The starting design was a 67-residue minibinder of two helices, modelled against a mostly helical surface of a GntR family transcriptional regulator from Paenibacillus. All structures and outcomes here were computed rather than measured, so the predicted effects on binding may be mistaken.

Target sequence: MLVGKLEKQPMRQEVYNSLLSGIVSGELEPGKQLDEKELSERLGVSRTPIREAINRLAQEGIVTEIPYRGNFVRQFSPKEVRDLYEVRKSLEVMAIRLAIAYMTEEEAAEISELVHLSATAAKDNDLSSYSKYDTQFHDKLLKCSRNEILYHIMSSMNTQILIIRQMANKNDAVVRRAQFERESIEFAIRTRNADVAAKFMEEHIDNVMKDVISRLPE

Starting binder sequence: MSEREEIKEEIKELKEFKDKIKEFVMILRNAYKNSGDKDEIEEGIKKLKEEYDEINDEIKKLKKLLK

Folding the sequences together gives this model.
């Protein structure tokens, strides 16, 4: 019985969360070397959980390991963003077609609720909640596709997508247009029109990619 | 960036948004031609046109700031 003794997270998970938060916030800047000794001192933990967390981040593509040089916060080029979003687009278009074929009315209502929550967050200029509900919208569609392989492939990319989005500055026009696109997708889902939904999703991912690339820091 | 340049950039972005609305309307119109659910598609087009009109009003307000 493993339940009941998991009241505390393992130390390496807490270190991982802290490093990821530092990367997302920009405190650990793109291209910065992650020094195990320095981080051990700052976080008050031994080097072992630091090394384990850095290795996990490297496996997820958030940190770049350069042999004999060390580990560095990954810097995403416009080409790398384009390559990643091209794969994202193909997989999310497949997912929405499958989701419309298999989703229940309850699942469709949950998707509509997420779209409404993101709309409220956008109107309130609550970019944190807006980003959260956008992420949940895309994740729910992947789950509704009933394709576990597709879901797991996208899950391995989602941390990279999150980091890329946080690196790009947002303005009101970009947020408003993205919300309009999400509402258009929701309409196509509600009417079970797979061809329209696929075309709207394709346009949405392309637009997000272009916005992100145009706003990447130098 | 001057206040005037910021207003010009916002107008440019709103015009691009209007172009995207037109693209989505065209997608729905093609679906209208091939669909039996014409009432729902017409409602969707009406909603997109309302957003288009709101953007036009916003552009008019911003242009007044430029004289």

The binder's first helix made most of the contacts. Its Phe17, Ile21, Phe24, Ile27 and Leu28 lay along a hydrophobic patch formed by the target's Phe180, Phe187, Val196 and Phe200, while its Glu13 and Lys20 made polar contacts nearby. From the second helix, Leu48 rested on the target's Phe180, Glu40 touched Thr191, and Glu51 and Glu58 formed salt bridges with Arg176.

Step 1 changed the binder's phenylalanine 24 to glutamine and glutamate 40 to threonine, and the pair ranked worse than the start. Phe24 had been seated among the target's Phe180, Glu181, Ser184, Phe200 and Glu203, and Glu40 against Thr191. The variant could not be placed reliably, so its contacts were unknown. Losing a ring between target aromatics may have been costly, but the two substitutions could not be judged separately.

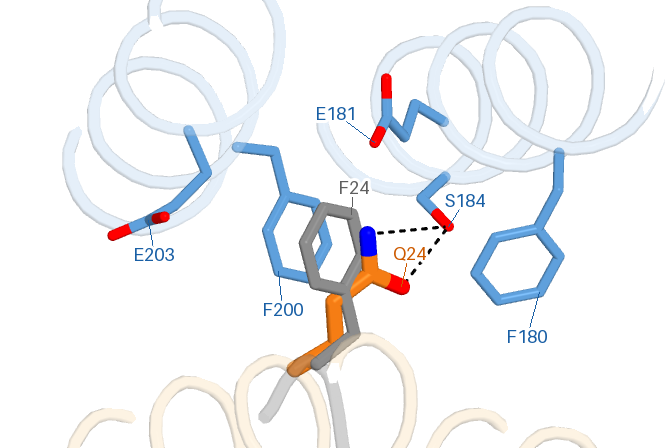
Phenylalanine 24 to glutamine beside the target's Phe180, Ser184, Phe200 and Glu203, with the old side chain gray, the new one orange and target residues blue. In every panel, a dashed line is a polar contact in that particular model; the text goes by what most predictions agree on, which may be fewer bonds.

In step 2, isoleucine 27 to serine was predicted to bind worse than the starting design. Ile27 had covered the target's Val196, Lys199 and Phe200, and without it the binding mode became uncertain. A small hydroxyl side chain probably left too much of that greasy surface uncovered.

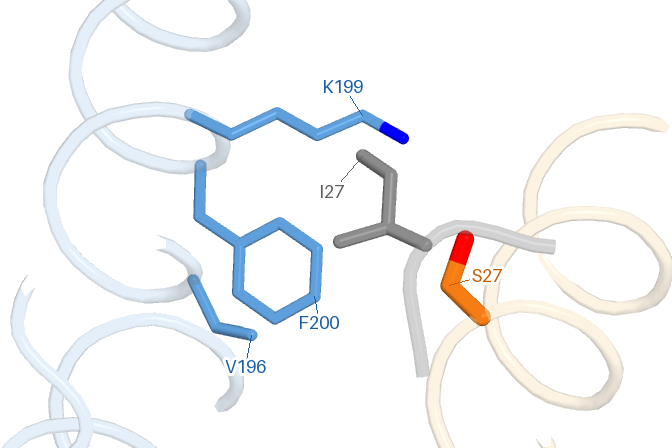
Isoleucine 27 to serine, with the target's Val196, Lys199 and Phe200.

Step 3 combined glutamate 40 to leucine with glutamate 51 to alanine, for a predicted loss. Glu40 had touched the target's Thr191, and Glu51 had paired with Arg176, a salt bridge that alanine cannot make. No dependable model of the complex emerged, and either substitution could have been responsible.

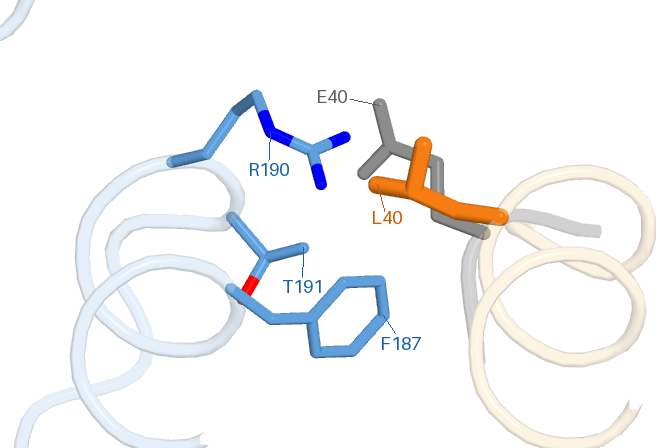
Glutamate 40 to leucine, with the target's Phe187, Arg190 and Thr191.

Leucine 28 to glutamate, in step 4, was predicted to be severely damaging. Leu28 had nestled against the target's Phe187 and Phe200. The variant's position was uncertain, but the likely problem was a carboxylate that would have to shed its water between aromatic rings offering no countercharge.

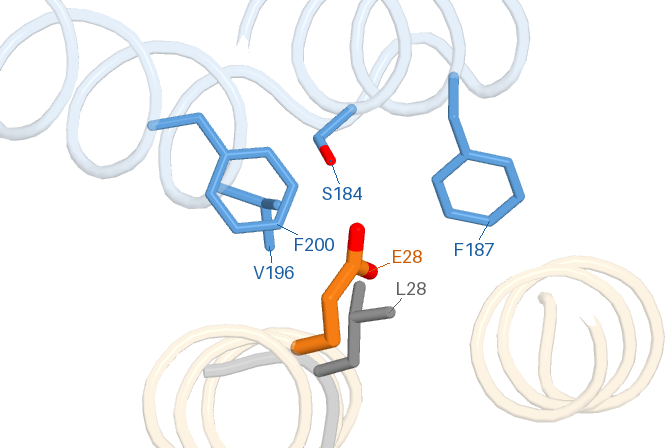
Leucine 28 to glutamate, laid onto the earlier design's pose, with the target's Ser184, Phe187, Val196 and Phe200.

Step 5 changed phenylalanine 24 to histidine, which ranked better than the start and became the best design so far. His24 still packed against the target's Phe180 and Phe200, and it added hydrogen bonds to Ser184 and Glu203. The imidazole seemed to suit a site that was part aromatic and part polar, offering both a flat face and hydrogen-bonding nitrogens. Elsewhere, the binder's Tyr32 settled onto Phe187 and Thr191, hydrogen bonding to the latter. Its Glu13 lost polar contacts with the target's Asn171 and Arg215, and its Lys20 lost a hydrogen bond to Asn207.

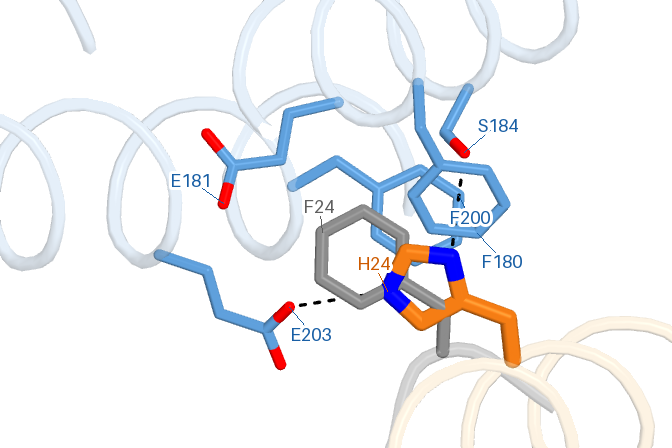
Phenylalanine 24 to histidine, among the target's Phe180, Glu181, Ser184, Phe200 and Glu203.

Step 6 made isoleucine 27 to valine and alanine 31 to glutamate, and the result was inferior by the score to the His24 design. Val27 kept the contacts with the target's Val196, Lys199 and Phe200. Glu31 lay against Val196, which the alanine had only grazed, and the binder's Glu40 gained contact with Phe187. The contacts alone did not explain the loss, though a smaller hydrophobe or a charge beside Val196 could have contributed.

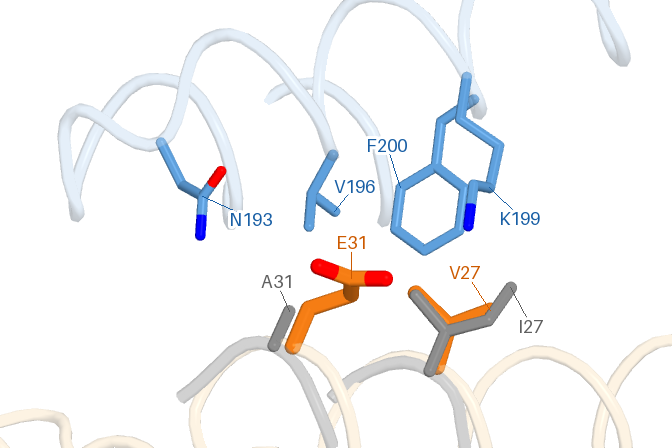
Isoleucine 27 to valine and alanine 31 to glutamate, with the target's Asn193, Val196, Lys199 and Phe200.

Isoleucine 41 to methionine gave a predicted gain in step 7 and was carried forward with His24. Ile41 had packed against the target's Phe187, whereas Met41 only brushed it. Around it, the binder's Asp37 reached Thr191, Glu40 met Phe187 and His24 sat closer against Glu203, while Ile27 drew away from Val196. The unbranched, flexible methionine may have let its neighbours settle differently, since its own contacts did not account for the gain.

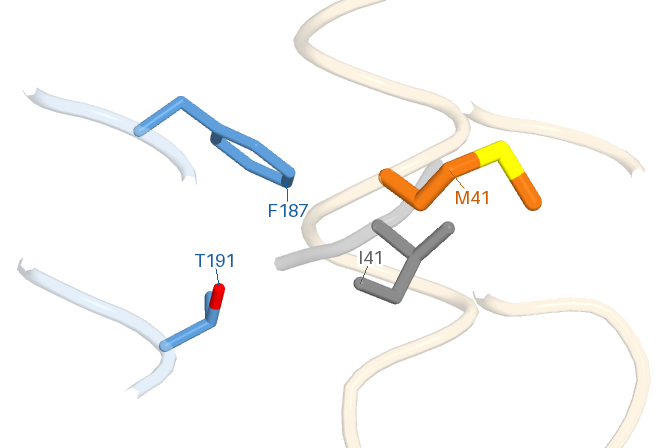
Isoleucine 41 to methionine, near the target's Phe187 and Thr191.

In step 8, glutamate 40 to glutamine ranked about level with the best design so far and was not kept. Glu40 by then lay on the target's Phe187 and formed a salt bridge with Arg190. Gln40 stayed on Phe187, hydrogen bonded to Arg190 and also touched Thr191. A polar side chain of this length apparently served without the charge.

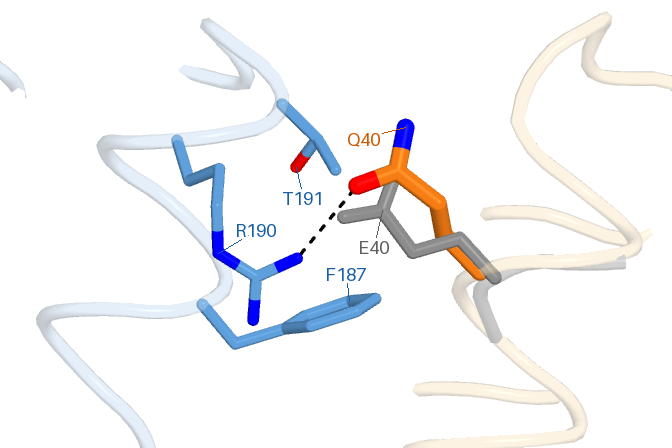
Glutamate 40 to glutamine, with the target's Phe187, Arg190 and Thr191.

Step 9 changed glutamate 13 to leucine and tyrosine 32 to leucine, and this variant ranked far worse than the best design so far. Position 13 had little hold on the target before or after. Tyr32, however, had spanned the target's Phe187, Thr191 and Asn193 and hydrogen bonded to Thr191, while Leu32 made no lasting contact. The binder's Glu40 also left Phe187, although Ile27 regained Val196 and Met41 reached Thr191. Losing the tyrosine's reach and hydroxyl was the likelier cause, but it was not tested alone.

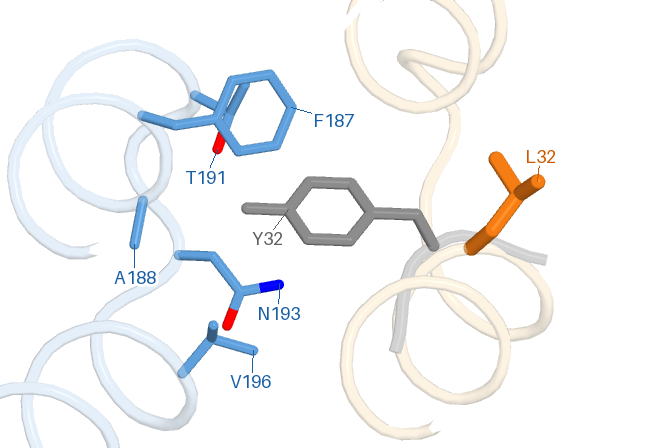
Tyrosine 32 to leucine, with the target's Phe187, Ala188, Thr191, Asn193 and Val196.

Lysine 20 to threonine, in step 10, was predicted to be advantageous and joined His24 and Met41. Lys20 had formed a salt bridge with the target's Glu203, and Thr20 gave this up to pack on Phe180. His24 eased away from Glu203 but kept its hydrogen bond. Further along the binder's helix, Glu13 met the target's Val174, Leu14 met Ala173 and Glu16 paired with Arg177. The shorter side chain may have let this end of the helix lie closer, which would outweigh one ion pair.

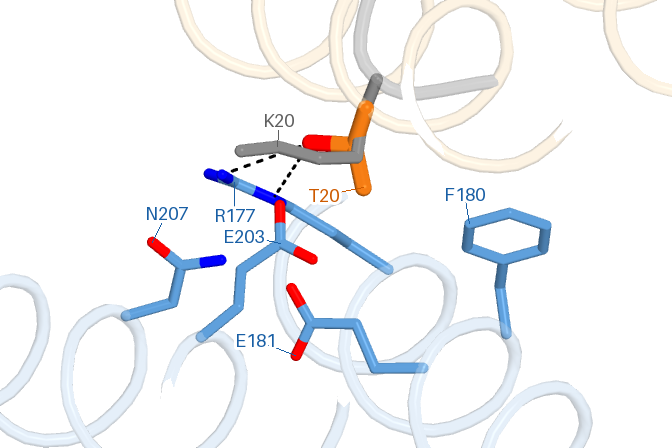
Lysine 20 to threonine, with the target's Arg177, Phe180, Glu181, Glu203 and Asn207.

Step 11 paired phenylalanine 17 to valine with histidine 24 to isoleucine, which was predicted to be tolerated but brought no gain and was dropped. Val17 kept the target's Arg177 and Phe180 and exchanged Arg176 for Ala173. Ile24 packed on Phe180, Ser184 and Phe200 without the histidine's hydrogen bonds. The binder's Thr20 moved from Phe180 to Glu181, Glu51 reached Phe180, and Glu13 and Leu14 lost their recent contacts. At least in this combination, aliphatic packing appeared able to replace both rings.

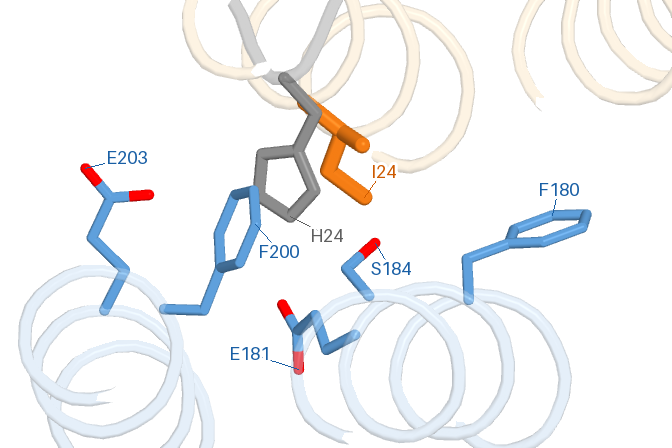
Histidine 24 to isoleucine, among the target's Phe180, Glu181, Ser184, Phe200 and Glu203.

In step 12, leucine 28 to isoleucine was predicted to bind worse than the best design so far. Ile28 touched the same target residues, Phe187 and Phe200, but the binder's Met41 lost touch with Phe187 and its Glu13 with Val174. Taken with the glutamate result, this suggested that the site needed leucine's shape as well as its hydrophobicity, perhaps because branching next to the backbone fitted less well.

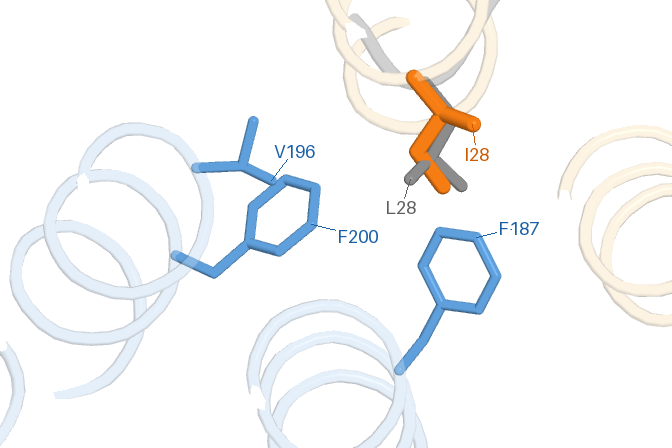
Leucine 28 to isoleucine, with the target's Phe187, Val196 and Phe200.

Step 13 changed phenylalanine 17 to methionine and histidine 24 to leucine, for a large predicted loss. Met17 retained the contacts with the target's Arg176, Arg177 and Phe180. Leu24 touched only Phe200 and Glu203, giving up Phe180 and the hydrogen bonds. The binder's Thr20 also left Phe180 as Glu51 reached it, and Glu13 and Leu14 lost their packing. Step 11 had shed the same hydrogen bonds without penalty, so position 24's loss of Phe180 was a more plausible explanation, though a role for Met17 could not be excluded.

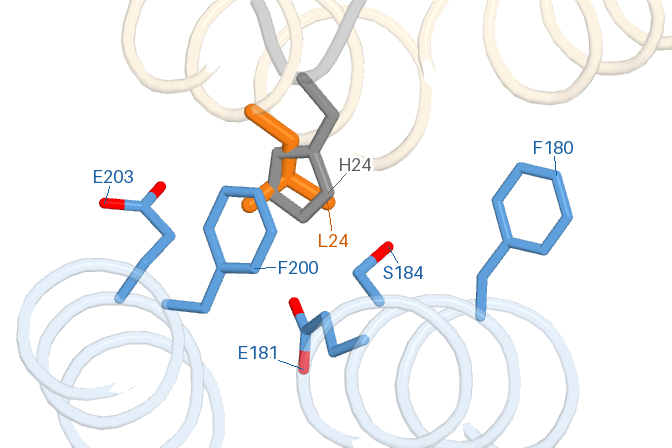
Histidine 24 to leucine, among the target's Phe180, Glu181, Ser184, Phe200 and Glu203.

Glutamate 9 to aspartate and glutamate 16 to arginine, made together in step 14, were superior by the score to the best design so far, and both were kept. Glu9 had made no stable contact, whereas Asp9 hydrogen bonded to the target's Asn171, in a loop. Arg16 traded the salt bridge with Arg177 for one with Asp211, despite now lying near Arg177's like charge. Either new polar contact might have supplied the gain.

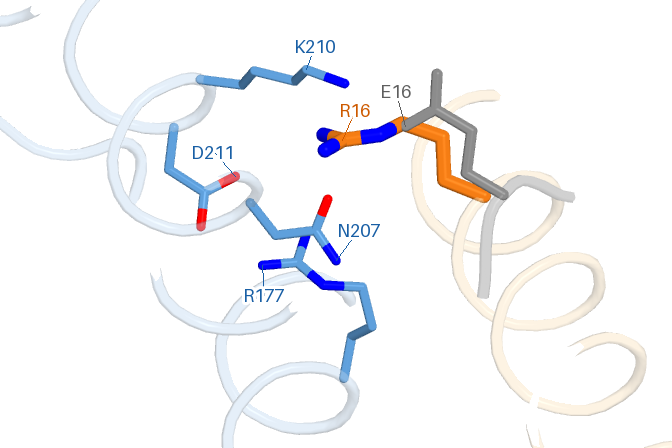
Glutamate 16 to arginine, with the target's Arg177, Asn207, Lys210 and Asp211.

Step 15 changed glycine 44 to glutamine and leucine 48 to histidine, and the pair ranked better than the preceding design and was carried forward. Gln44 reached the target's Phe187 from a position that had offered no side chain, while His48 took over the leucine's packing on Phe180. Fuller coverage of these rings may have helped, as may removing a glycine from a helix, but the credit could not be divided.

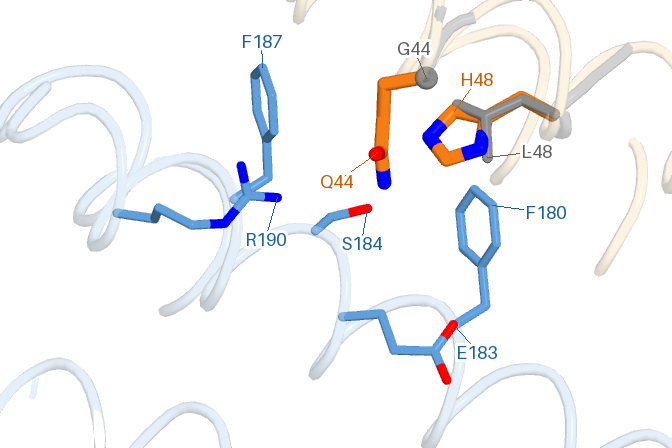
Leucine 48 to histidine and glycine 44 to glutamine, with the target's Phe180, Glu183, Ser184, Phe187 and Arg190.

In step 16, glutamate 13 to asparagine left the ranking essentially unchanged and was not adopted. Glu13 had touched the target's Asn171 and Val174 while sitting near the like charge of Asp211. Asn13 kept only Val174, so relief from repulsion may have offset the lost contact.

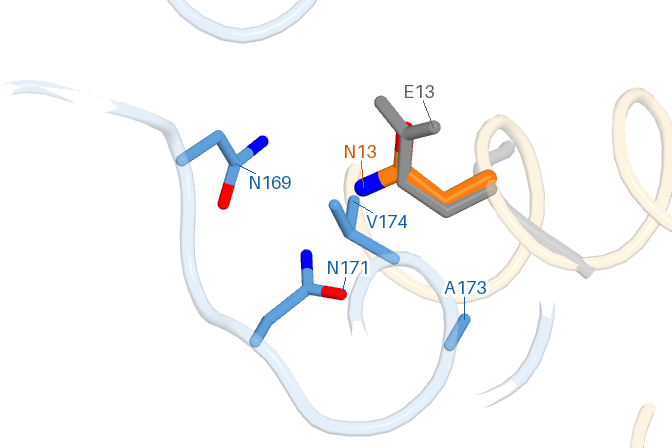
Glutamate 13 to asparagine, with the target's Asn169, Asn171, Ala173 and Val174.

The best design overall came from step 15 and carried Asp9, Arg16, Thr20, His24, Met41, Gln44 and His48. It ranked far better than the start, and its interface was predicted with confidence, although Arg16 and Met41 were not among the steady contacts in that final model.

Final binder sequence: MSEREEIKDEIKELKRFKDTIKEHVMILRNAYKNSGDKDEMEEQIKKHKEEYDEINDEIKKLKKLLK

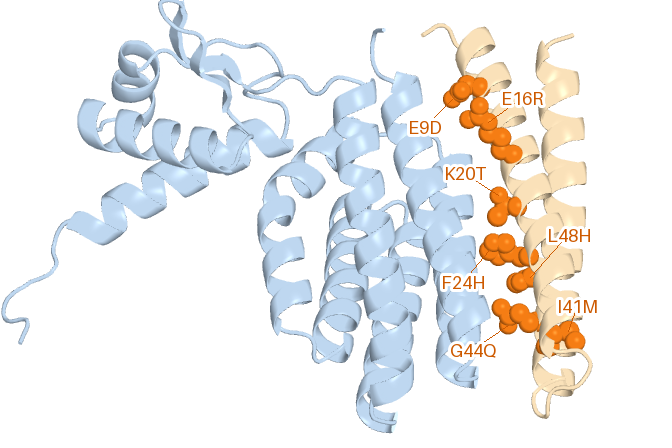
The whole final complex, with the target pale blue, the binder pale orange and the side chains that differ from the start as orange spheres.

The predictions favored a binder that covered the target's Phe180, Phe187 and Phe200 and met the polar residues around them. Binder position 24 did well with histidine, which packed on Phe180 and Phe200 while bonding to Ser184 and Glu203, although isoleucine was tolerated alongside Val17. Position 28 preferred leucine, position 27 a substantial hydrophobe such as isoleucine, and position 32 probably a tyrosine reaching Thr191. Threonine was favored over lysine at 20 and methionine over isoleucine at 41, while glutamate or glutamine served at 40 beside the target's Arg190. Asp9 with Arg16, and Gln44 with His48, were favored as pairs. The changes to avoid, on these predictions, were a charge or an altered branch at 28, a small polar residue at 27, and probably any substitution that pulled position 24 off Phe180 or position 32 off the target.